User: What is the target, and where is the site?

Reply: It is a bacterial pyrophosphatase, possibly a single domain of it. The site is a mostly helical surface, hydrophobic in places and charged in others, with an adjoining loop. All structures and binding effects here are computed, not measured.

User: The target sequence is: MTKQTLQDALIDIKLSWHIAKDRHPRKFSSPHEGYAVLLEEVDELWDEVKKKTFDKEAARKEAVQIGAIVIRFITELC

The starting antibody Fv, numbered sequentially along each chain, is: VH: QVQLQESGAEVMKPGASVKISCKATGYTFTDYNIEWMKQRPGGGLEYIGEINIDSGRTYYNEKFKGKATFTADTSSNTAYMQLSSLTSEDSAVYYCARLGGATYYWGQGTTLTVSS VL: DIELTQSPATLSVTPGDSVSLSCRASQSIRIGLHWYQQKSHEPPRLLIKYANQLMSGIPSRFSGSGSGTDFTLSINSVETEDFGMYFCGQLVGLPPTFGGGTKLEIK

This is the structural model for those sequences.
């Protein structure tokens, strides 16, 4: 199976960021809020990593959401 | 409500420069980038680039580097695009736009005609 | 760049006809495809976001389908107000790109 893996990841992250902006148009109110939201999503990814059976699609979803939050941190706070 | 008001139609000669303005009302100007688009008659939109109003950072589509220059004046809530070294290929309608999630808020468009 | 190819270029129809407009992306954009309507001398109007989500205030005769690379805008029973240009756009690649458009005109 051939994939444009870098392009696919960037598209998934960018799409997730757009969808999040539609749902939550409010910017992060502080760097502390941005960090806490990011940490929560990192914990969600860790929950997938800890499982006895690694679900690649579930982990991809969590990792993509982490990427979208990083974009929010950069664009809203920096 | 969000509104973007562009400057009026321009008729220019080849080799000249033009500056199109985009005045924003109805929202906090520094909270959103202003994007610029080109549309030739009967054709689709082309993304020229965007400016972060808060930071002043710009991004240009590679196709338009050296052609377009973006600036903004936060005291007047106005963004600008300058097009240089005009040719007939620059004849088009130019839009400024502000993106919110998936929704663009468009200016009314500025028609540029470049003719000798 | 992610190219969006629309077909047909022109659809000539009578009010009451049902039509489908096609948009094909040069690579997968998942559901990241949006549909716009543009009337003469007006800016574009967003009809459908994320392939199939109808915007508030848009008549239910409009619908969208597809994902990945192949997308369709359907208009069930075209009305006189529907004539104009339709184009697709994607905002997930850099640069964002738009299709060349389909002109829906009265026969």
């Amino acid at each position: 199976m051939t994939k444009q893996t870098l392009q696919d990841a960037l598209i998934d992250i960018k799409l997730s960021w757009h969808i999040a902006k539609d749902r939550h148009p409010r910017k992060f109110s502080s760097p502390h809020e941005g960090y806490a939201v990011l940490l929560e999503e990192v914990d969600e990814l860790w929950d997938e990593v800890k499982k006895k059976t690694f679900d690649k699609e579930a982990a991809r979803k969590e990792a993509v959401q982490i990427g979208a939050i990083v974009i929010r941190f950069i664009t809203e706070l920096c | 409500q969000v509104q973007l008001q562009e400057s009026g139609a321009e008729v220019m000669k080849p080799g000249a420069s033009v500056k199109i303005s985009c005045k924003a009302t109805g929202y906090t100007f520094t909270d959103y980038n202003i994007e610029w688009m080109k549309q030739r008659p009967g054709g689709g939109l082309e993304y020229i680039g965007e400016i972060n109003i808060d930071s002043g950072r710009t991004y240009y589509n590679e196709k338009f580097k050296g052609k377009a220059t973006f600036t903004a004046d936060t005291s007047s809530n106005t963004a600008y695009m300058q097009l240089s070294s005009l040719t007939s290929e620059d004849s088009a309608v130019y839009y400024c736009a502000r993106l919110g999630g998936a929704t663009y808020y468009w200016g009314q468009g500025t028609t540029l005609t470049v003719s000798s | 760049d992610i190219e969006l190819t629309q077909s047909p270029a022109t659809l000539s129809v009578t009010p009451g006809d049902s039509v489908s407009l096609s948009c094909r992306a040069s690579q997968s954009i998942r559901i990241g495809l949006h549909w716009y309507q543009q009337k003469s001398h007006e800016p574009p109007r967003l009809l459908i976001k994320y392939a199939n989500q109808l915007m508030s205030g848009i008549p239910s005769r409009f619908s969208g389908s597809g994902s990945g690379t192949d997308f369709t805008l359907s208009i069930n029973s075209v009305e006189t107000e529907d004539f104009g240009m339709y184009f697709c756009g994607q905002l997930v690649g850099l640069p964002p790109t738009f299709g060349g458009g389909t002109k829906l005109e009265i026969k």

What does heavy-chain R to Y at position 57 do?

Reply: R57, in CDR-H2, has no lasting target contact. The design ranks about level with the start, which remains the reference, the best so far. Tyrosine finds no partner either.

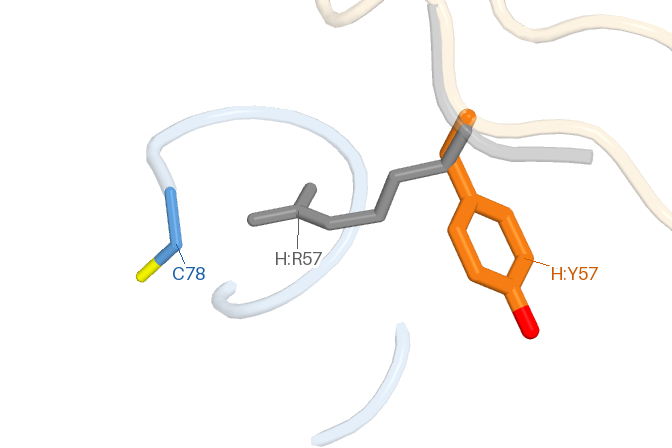
Heavy-chain R to Y at position 57 near target C78, with the old side chain gray, the new orange and the target blue. Dashes in these pictures mark polar contacts in a single prediction; the text goes by what most predictions agree on, which may be fewer bonds.

User: And heavy-chain G to L at position 100?

Reply: This CDR-H3 glycine only grazes target D22. Predicted affinity increases, making this the reference. Leucine rests against target K21 and P25, probably burying nonpolar surface that glycine cannot reach.

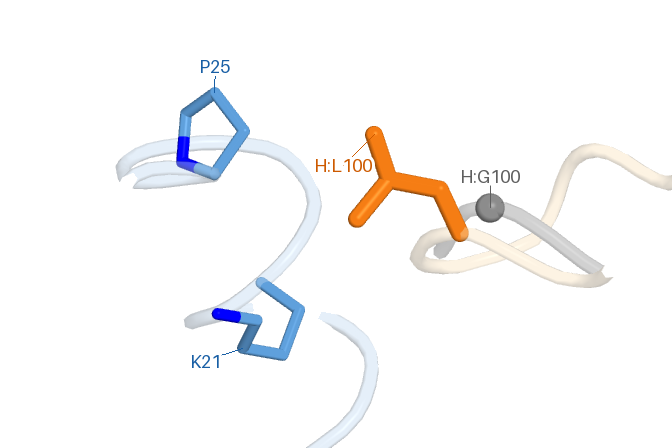
Heavy-chain G to L at position 100, with target K21 and P25.

User: What about light-chain I to Y at position 29 and Y to S at position 50?

Reply: I29 brushes target I11 and L15. Y50, in CDR-L2, lies against target L15, H18, I19 and D22, hydrogen-bonding to D22 and the H18 and I19 backbone. The design underperforms badly in silico, with no reliable pose. Losing that well-connected ring is a likely cause, though Y29 may contribute.

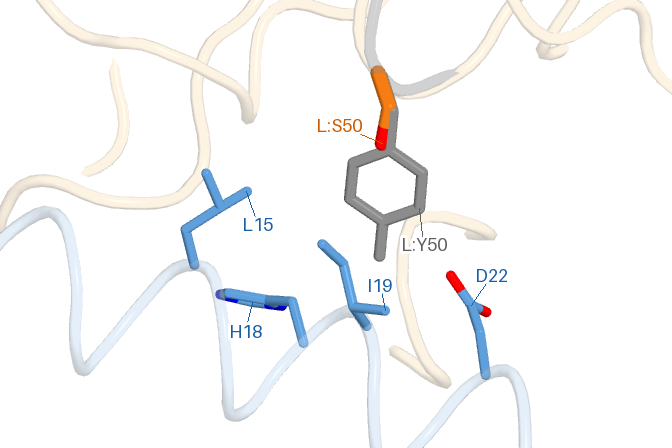
Light-chain Y to S at position 50, laid onto the earlier pose, with target L15, H18, I19 and D22.

User: Suppose we make heavy-chain A to Y at position 102 and light-chain I to Y at position 31?

Reply: The A102 backbone hydrogen-bonds to target D22, and I31 leans on target L15. Computed binding goes down sharply, and the pose becomes uncertain. Either ring could crowd the helix.

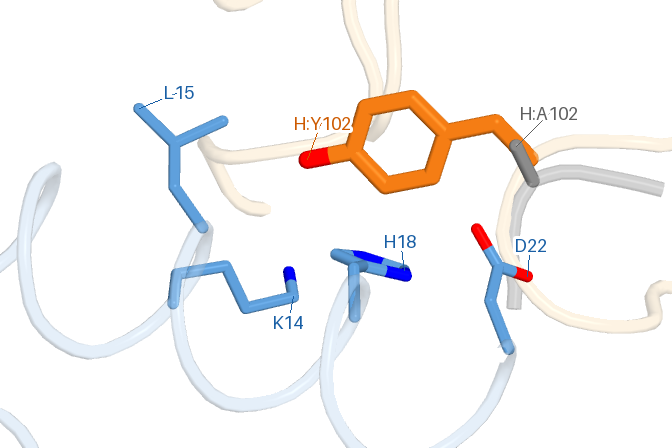
Heavy-chain A to Y at position 102, with target K14, L15, H18 and D22.

User: Heavy-chain G to R at position 101, with light-chain Y to A at position 50?

Reply: G101 makes a backbone hydrogen bond to target H18, and Y50 spans target L15 to D22. The pair ranks far worse and cannot be placed confidently. Arginine may not fit, and alanine cannot replace tyrosine's ring or hydroxyl; either could be responsible.

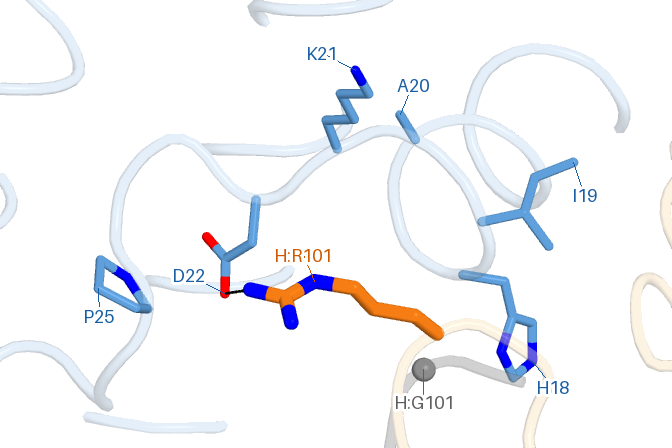
Heavy-chain G to R at position 101, with target H18 through D22 and P25.

User: How about light-chain S to G at position 28 and I to L at position 29?

Reply: Both skim target I11, and I29 also skims L15. Predicted affinity is essentially unchanged, so the reference stays. The new residues keep those faint contacts, suggesting that neither position contributes much directly.

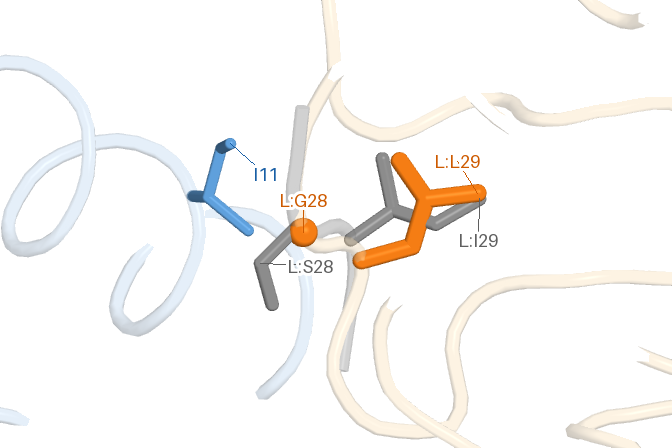
Light-chain S to G at position 28 and I to L at position 29, with target I11.

User: Light-chain G to L at position 32?

Reply: G32, in CDR-L1, makes glancing contact with target L15. This edit is predicted to weaken binding greatly, leaving no dependable pose. There may be no room for leucine, or the loop may need glycine's flexibility.

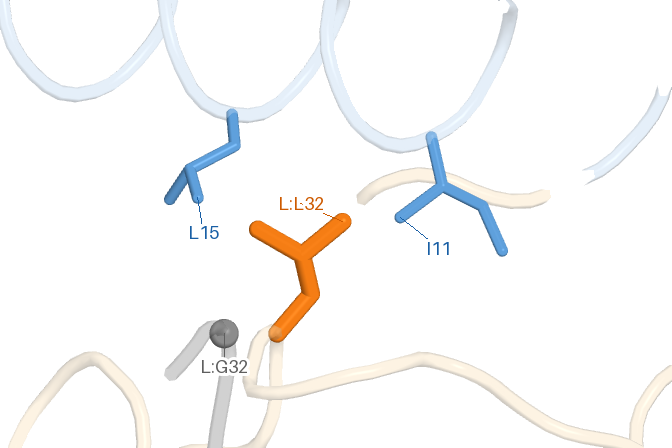
Light-chain G to L at position 32, with target I11 and L15.

User: What does heavy-chain A to H at position 102 do?

Reply: Alanine reaches target D22 through its backbone. The design ranks far worse, without a trustworthy pose. Since this edit stands alone, it suggests that a ring is hard to accommodate here.

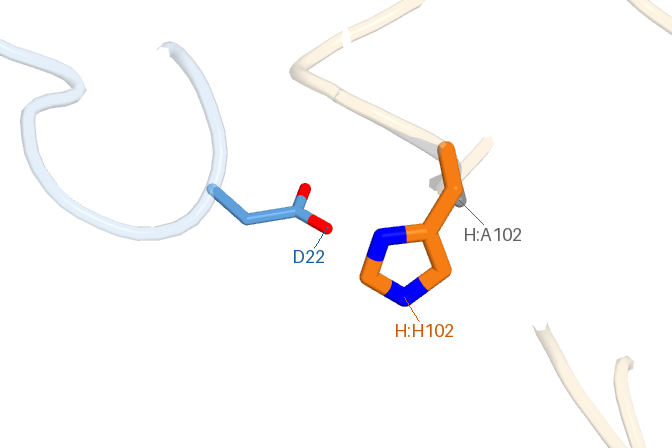
Heavy-chain A to H at position 102, with target D22.

User: And heavy-chain L to F at position 100, with light-chain S to T at position 28?

Reply: L100 sits against target K21 and P25, while S28 grazes target I11. Predicted affinity decreases steeply. Yet phenylalanine keeps both partners, and threonine merely adds a faint touch on target D8, so the contacts don't explain the drop.

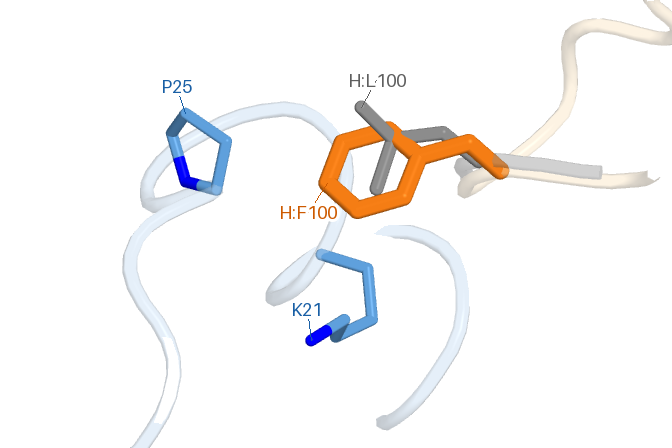
Heavy-chain L to F at position 100, with target K21 and P25.

User: What about light-chain L to N at position 91 and V to M at position 92?

Reply: In CDR-L3, L91 rests on target H18, with backbone hydrogen bonds to K14 and H18. V92 covers target I11, K14 and L15. The design heavily underperforms in silico. N91 retains only the H18 contacts, and M92 trades K14 for H18. Losing target K14 may matter, as may putting a polar group in leucine's place.

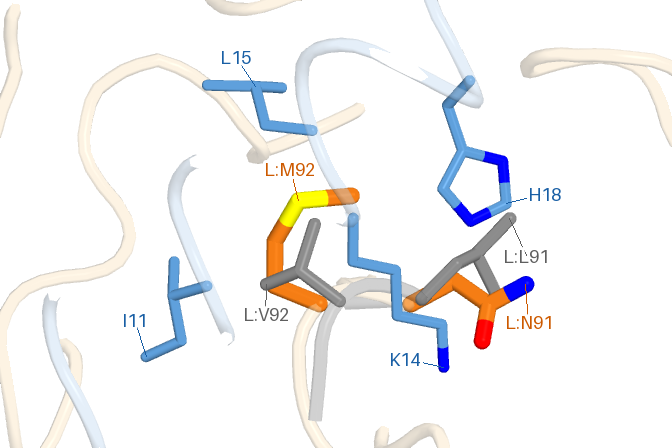
Light-chain L to N at position 91 and V to M at position 92, with target I11, K14, L15 and H18.

User: Heavy-chain L to F at position 99 and G to I at position 101?

Reply: L99 brushes target H18, to which the G101 backbone hydrogen-bonds. Computed binding goes far down, and no convincing pose emerges. Extra bulk at either position may keep CDR-H3 from settling against the helix.

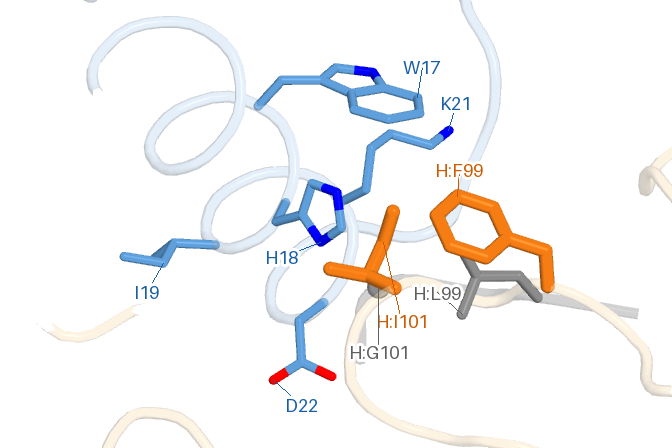
Heavy-chain L to F at position 99 and G to I at position 101, with target W17, H18, I19, K21 and D22.

User: Now heavy-chain N to D at position 33 and A to S at position 102?

Reply: N33 has no persistent target contact; A102 has its backbone bond to target D22. This design outperforms the reference in silico and replaces it. Serine keeps that bond and adds another to D22, while D33 stays unengaged. A small hydroxyl plausibly suits the carboxylate, but the two edits' contributions cannot be separated.

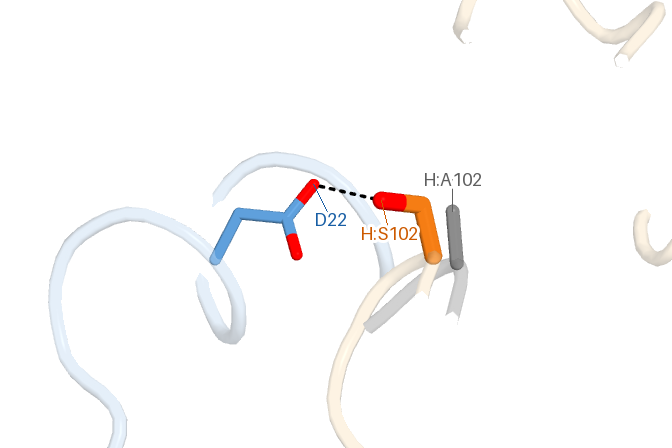
Heavy-chain A to S at position 102, with target D22.

User: Heavy-chain N to S at position 52?

Reply: N52, in CDR-H2, does not engage the target steadily. Computed binding holds about level, and the reference stands. Serine is just as disengaged.

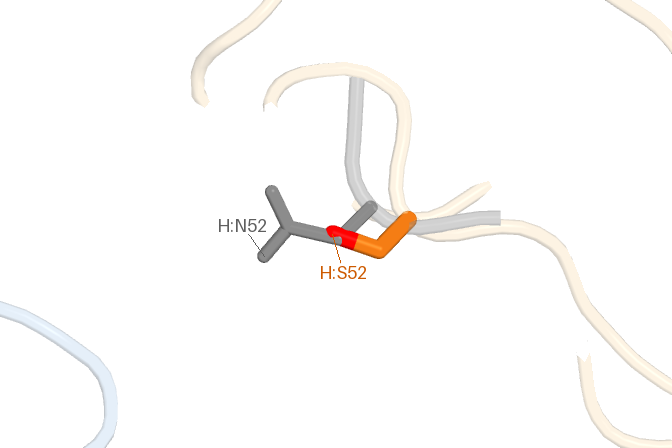
Heavy-chain N to S at position 52, with no target residue close enough to draw.

User: And heavy-chain T to R at position 103?

Reply: T103 lies in CDR-H3 without a stable target contact. The design ranks much the same and is not kept. Even arginine's long side chain finds no partner, so it probably points away from the site.

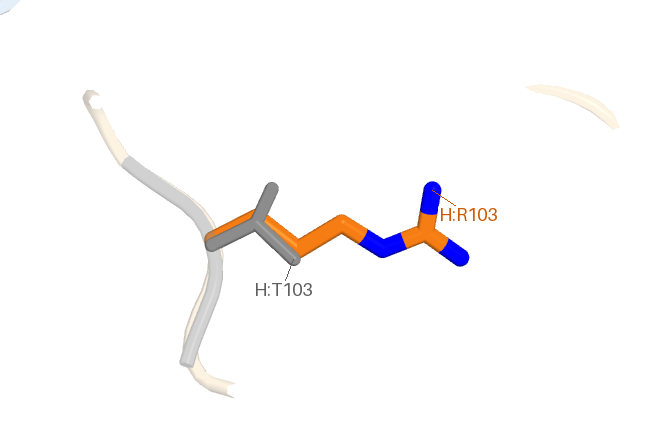
Heavy-chain T to R at position 103, with no target residue close enough to draw.

User: What about heavy-chain S to G at position 102 and light-chain I to V at position 31?

Reply: S102 bonds to target D22 through backbone and side chain, and I31 contacts target L15. Together the edits are predicted to weaken binding markedly. Glycine keeps only the backbone bond, and the shorter valine hardly reaches L15. Either loss could matter.

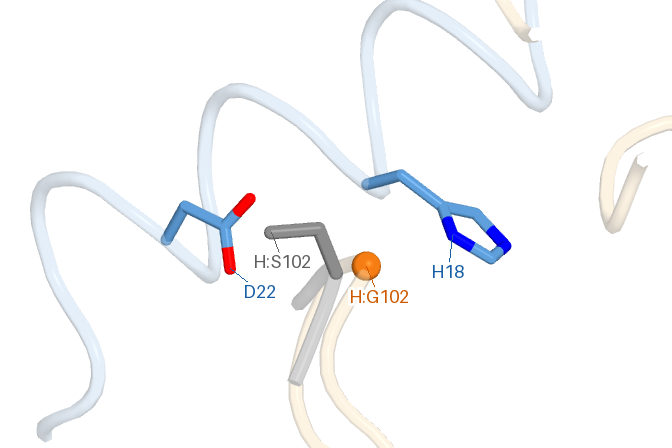
Heavy-chain S to G at position 102, with target H18 and D22.

User: Light-chain R to T at position 30 and G to W at position 32?

Reply: R30 forms a salt bridge with target D12 and lies on L15, though near the like-charged target R60. G32 skims L15. Predicted affinity decreases greatly, and the pose is unresolved. Threonine cannot form the salt bridge, but tryptophan's bulk might suffice, since leucine alone at 32 was also disruptive.

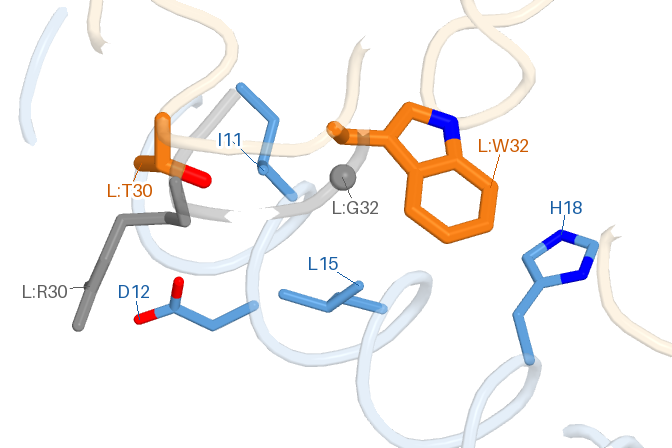
Light-chain R to T at position 30 and G to W at position 32, with target I11, D12, L15 and H18.

User: How about light-chain Q to Y at position 27 and P to L at position 95?

Reply: Q27 just reaches target Q7, and P95 has no regular target contact. Computed binding goes up, giving a new reference. Y27 lies across target Q7, D8 and I11 and hydrogen-bonds to D8 and the Q4 backbone; L95 stays unengaged. Light-chain G93 gains a backbone bond to target K14, while light-chain L91 and V92 lose their hold on K14, and I31 on L15. Tyrosine's added coverage is the likelier cause, though removing proline may reshape CDR-L3.

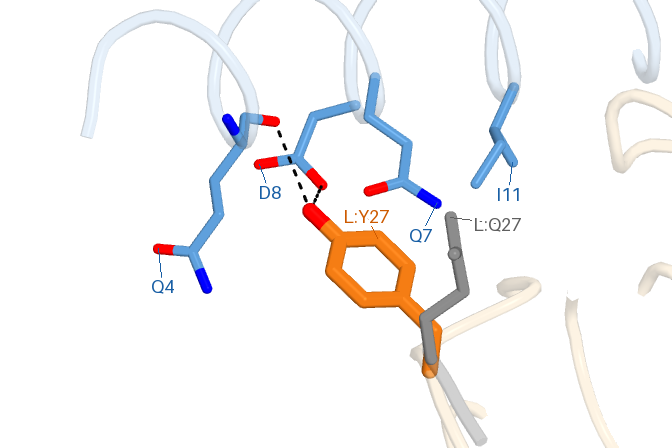
Light-chain Q to Y at position 27, with target Q4, Q7, D8 and I11.

User: And heavy-chain S to Y at position 102, with light-chain L to Y at position 94?

Reply: S102 holds target D22 by hydrogen bonds, and L94 grazes target K14. The design ranks far worse. Y102 touches and hydrogen-bonds to D22 but loses the backbone bond, while Y94 still only grazes K14. Heavy-chain L100 loses target K21, and light-chain Y50 loses its packing on target H18 and its bond to the I19 backbone. The ring at 102 may displace its neighbors, though Y94 could contribute.

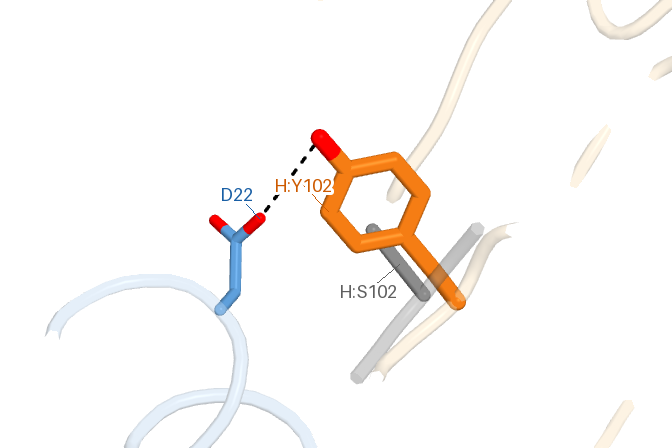
Heavy-chain S to Y at position 102, with target D22.

User: Which design is best overall?

Reply: The one combining heavy-chain D33, L100 and S102 with light-chain Y27 and L95. It ranks far better than the start, with a confidently predicted interface.

Its sequence is: VH: QVQLQESGAEVMKPGASVKISCKATGYTFTDYDIEWMKQRPGGGLEYIGEINIDSGRTYYNEKFKGKATFTADTSSNTAYMQLSSLTSEDSAVYYCARLLGSTYYWGQGTTLTVSS VL: DIELTQSPATLSVTPGDSVSLSCRASYSIRIGLHWYQQKSHEPPRLLIKYANQLMSGIPSRFSGSGSGTDFTLSINSVETEDFGMYFCGQLVGLLPTFGGGTKLEIK

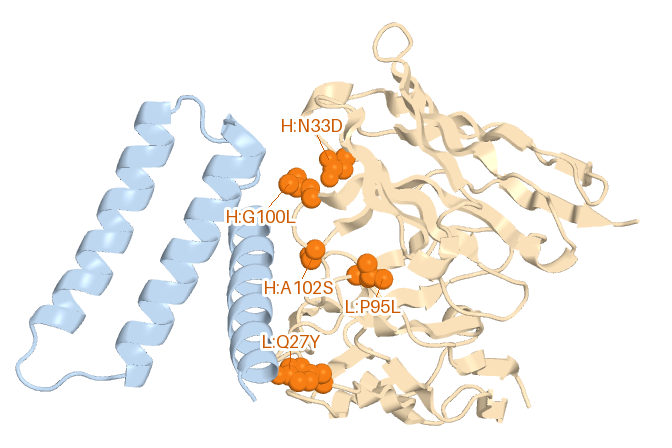
The final complex, with the target pale blue, the binder pale orange and the changed side chains as orange spheres.

User: So what does this target want from a binder?

Reply: The predictions favor covering the helix with a mix of nonpolar packing and hydrogen bonds. On the light chain, that means tyrosine at 27 for target Q4 to I11, tyrosine at 50 for L15 to D22, and aliphatic residues at 91 and 92 for H18, I11 and L15. On the heavy chain, they favor leucine at 100 for target K21 and P25, glycine at 101 beside H18, and a small hydroxyl at 102 for D22.

Salt bridges persist from light-chain R30 and K49 to target D12 and D22, and from heavy-chain D31 to target K27, though none was tested alone.

The clearest things to avoid are bulk at light-chain 32 and a ring at heavy-chain 102. Paired edits also caution against shrinking light-chain Y50 or enlarging heavy-chain 101. The edits at heavy-chain 52, 57 and 103, which lack target contacts, make little predicted difference.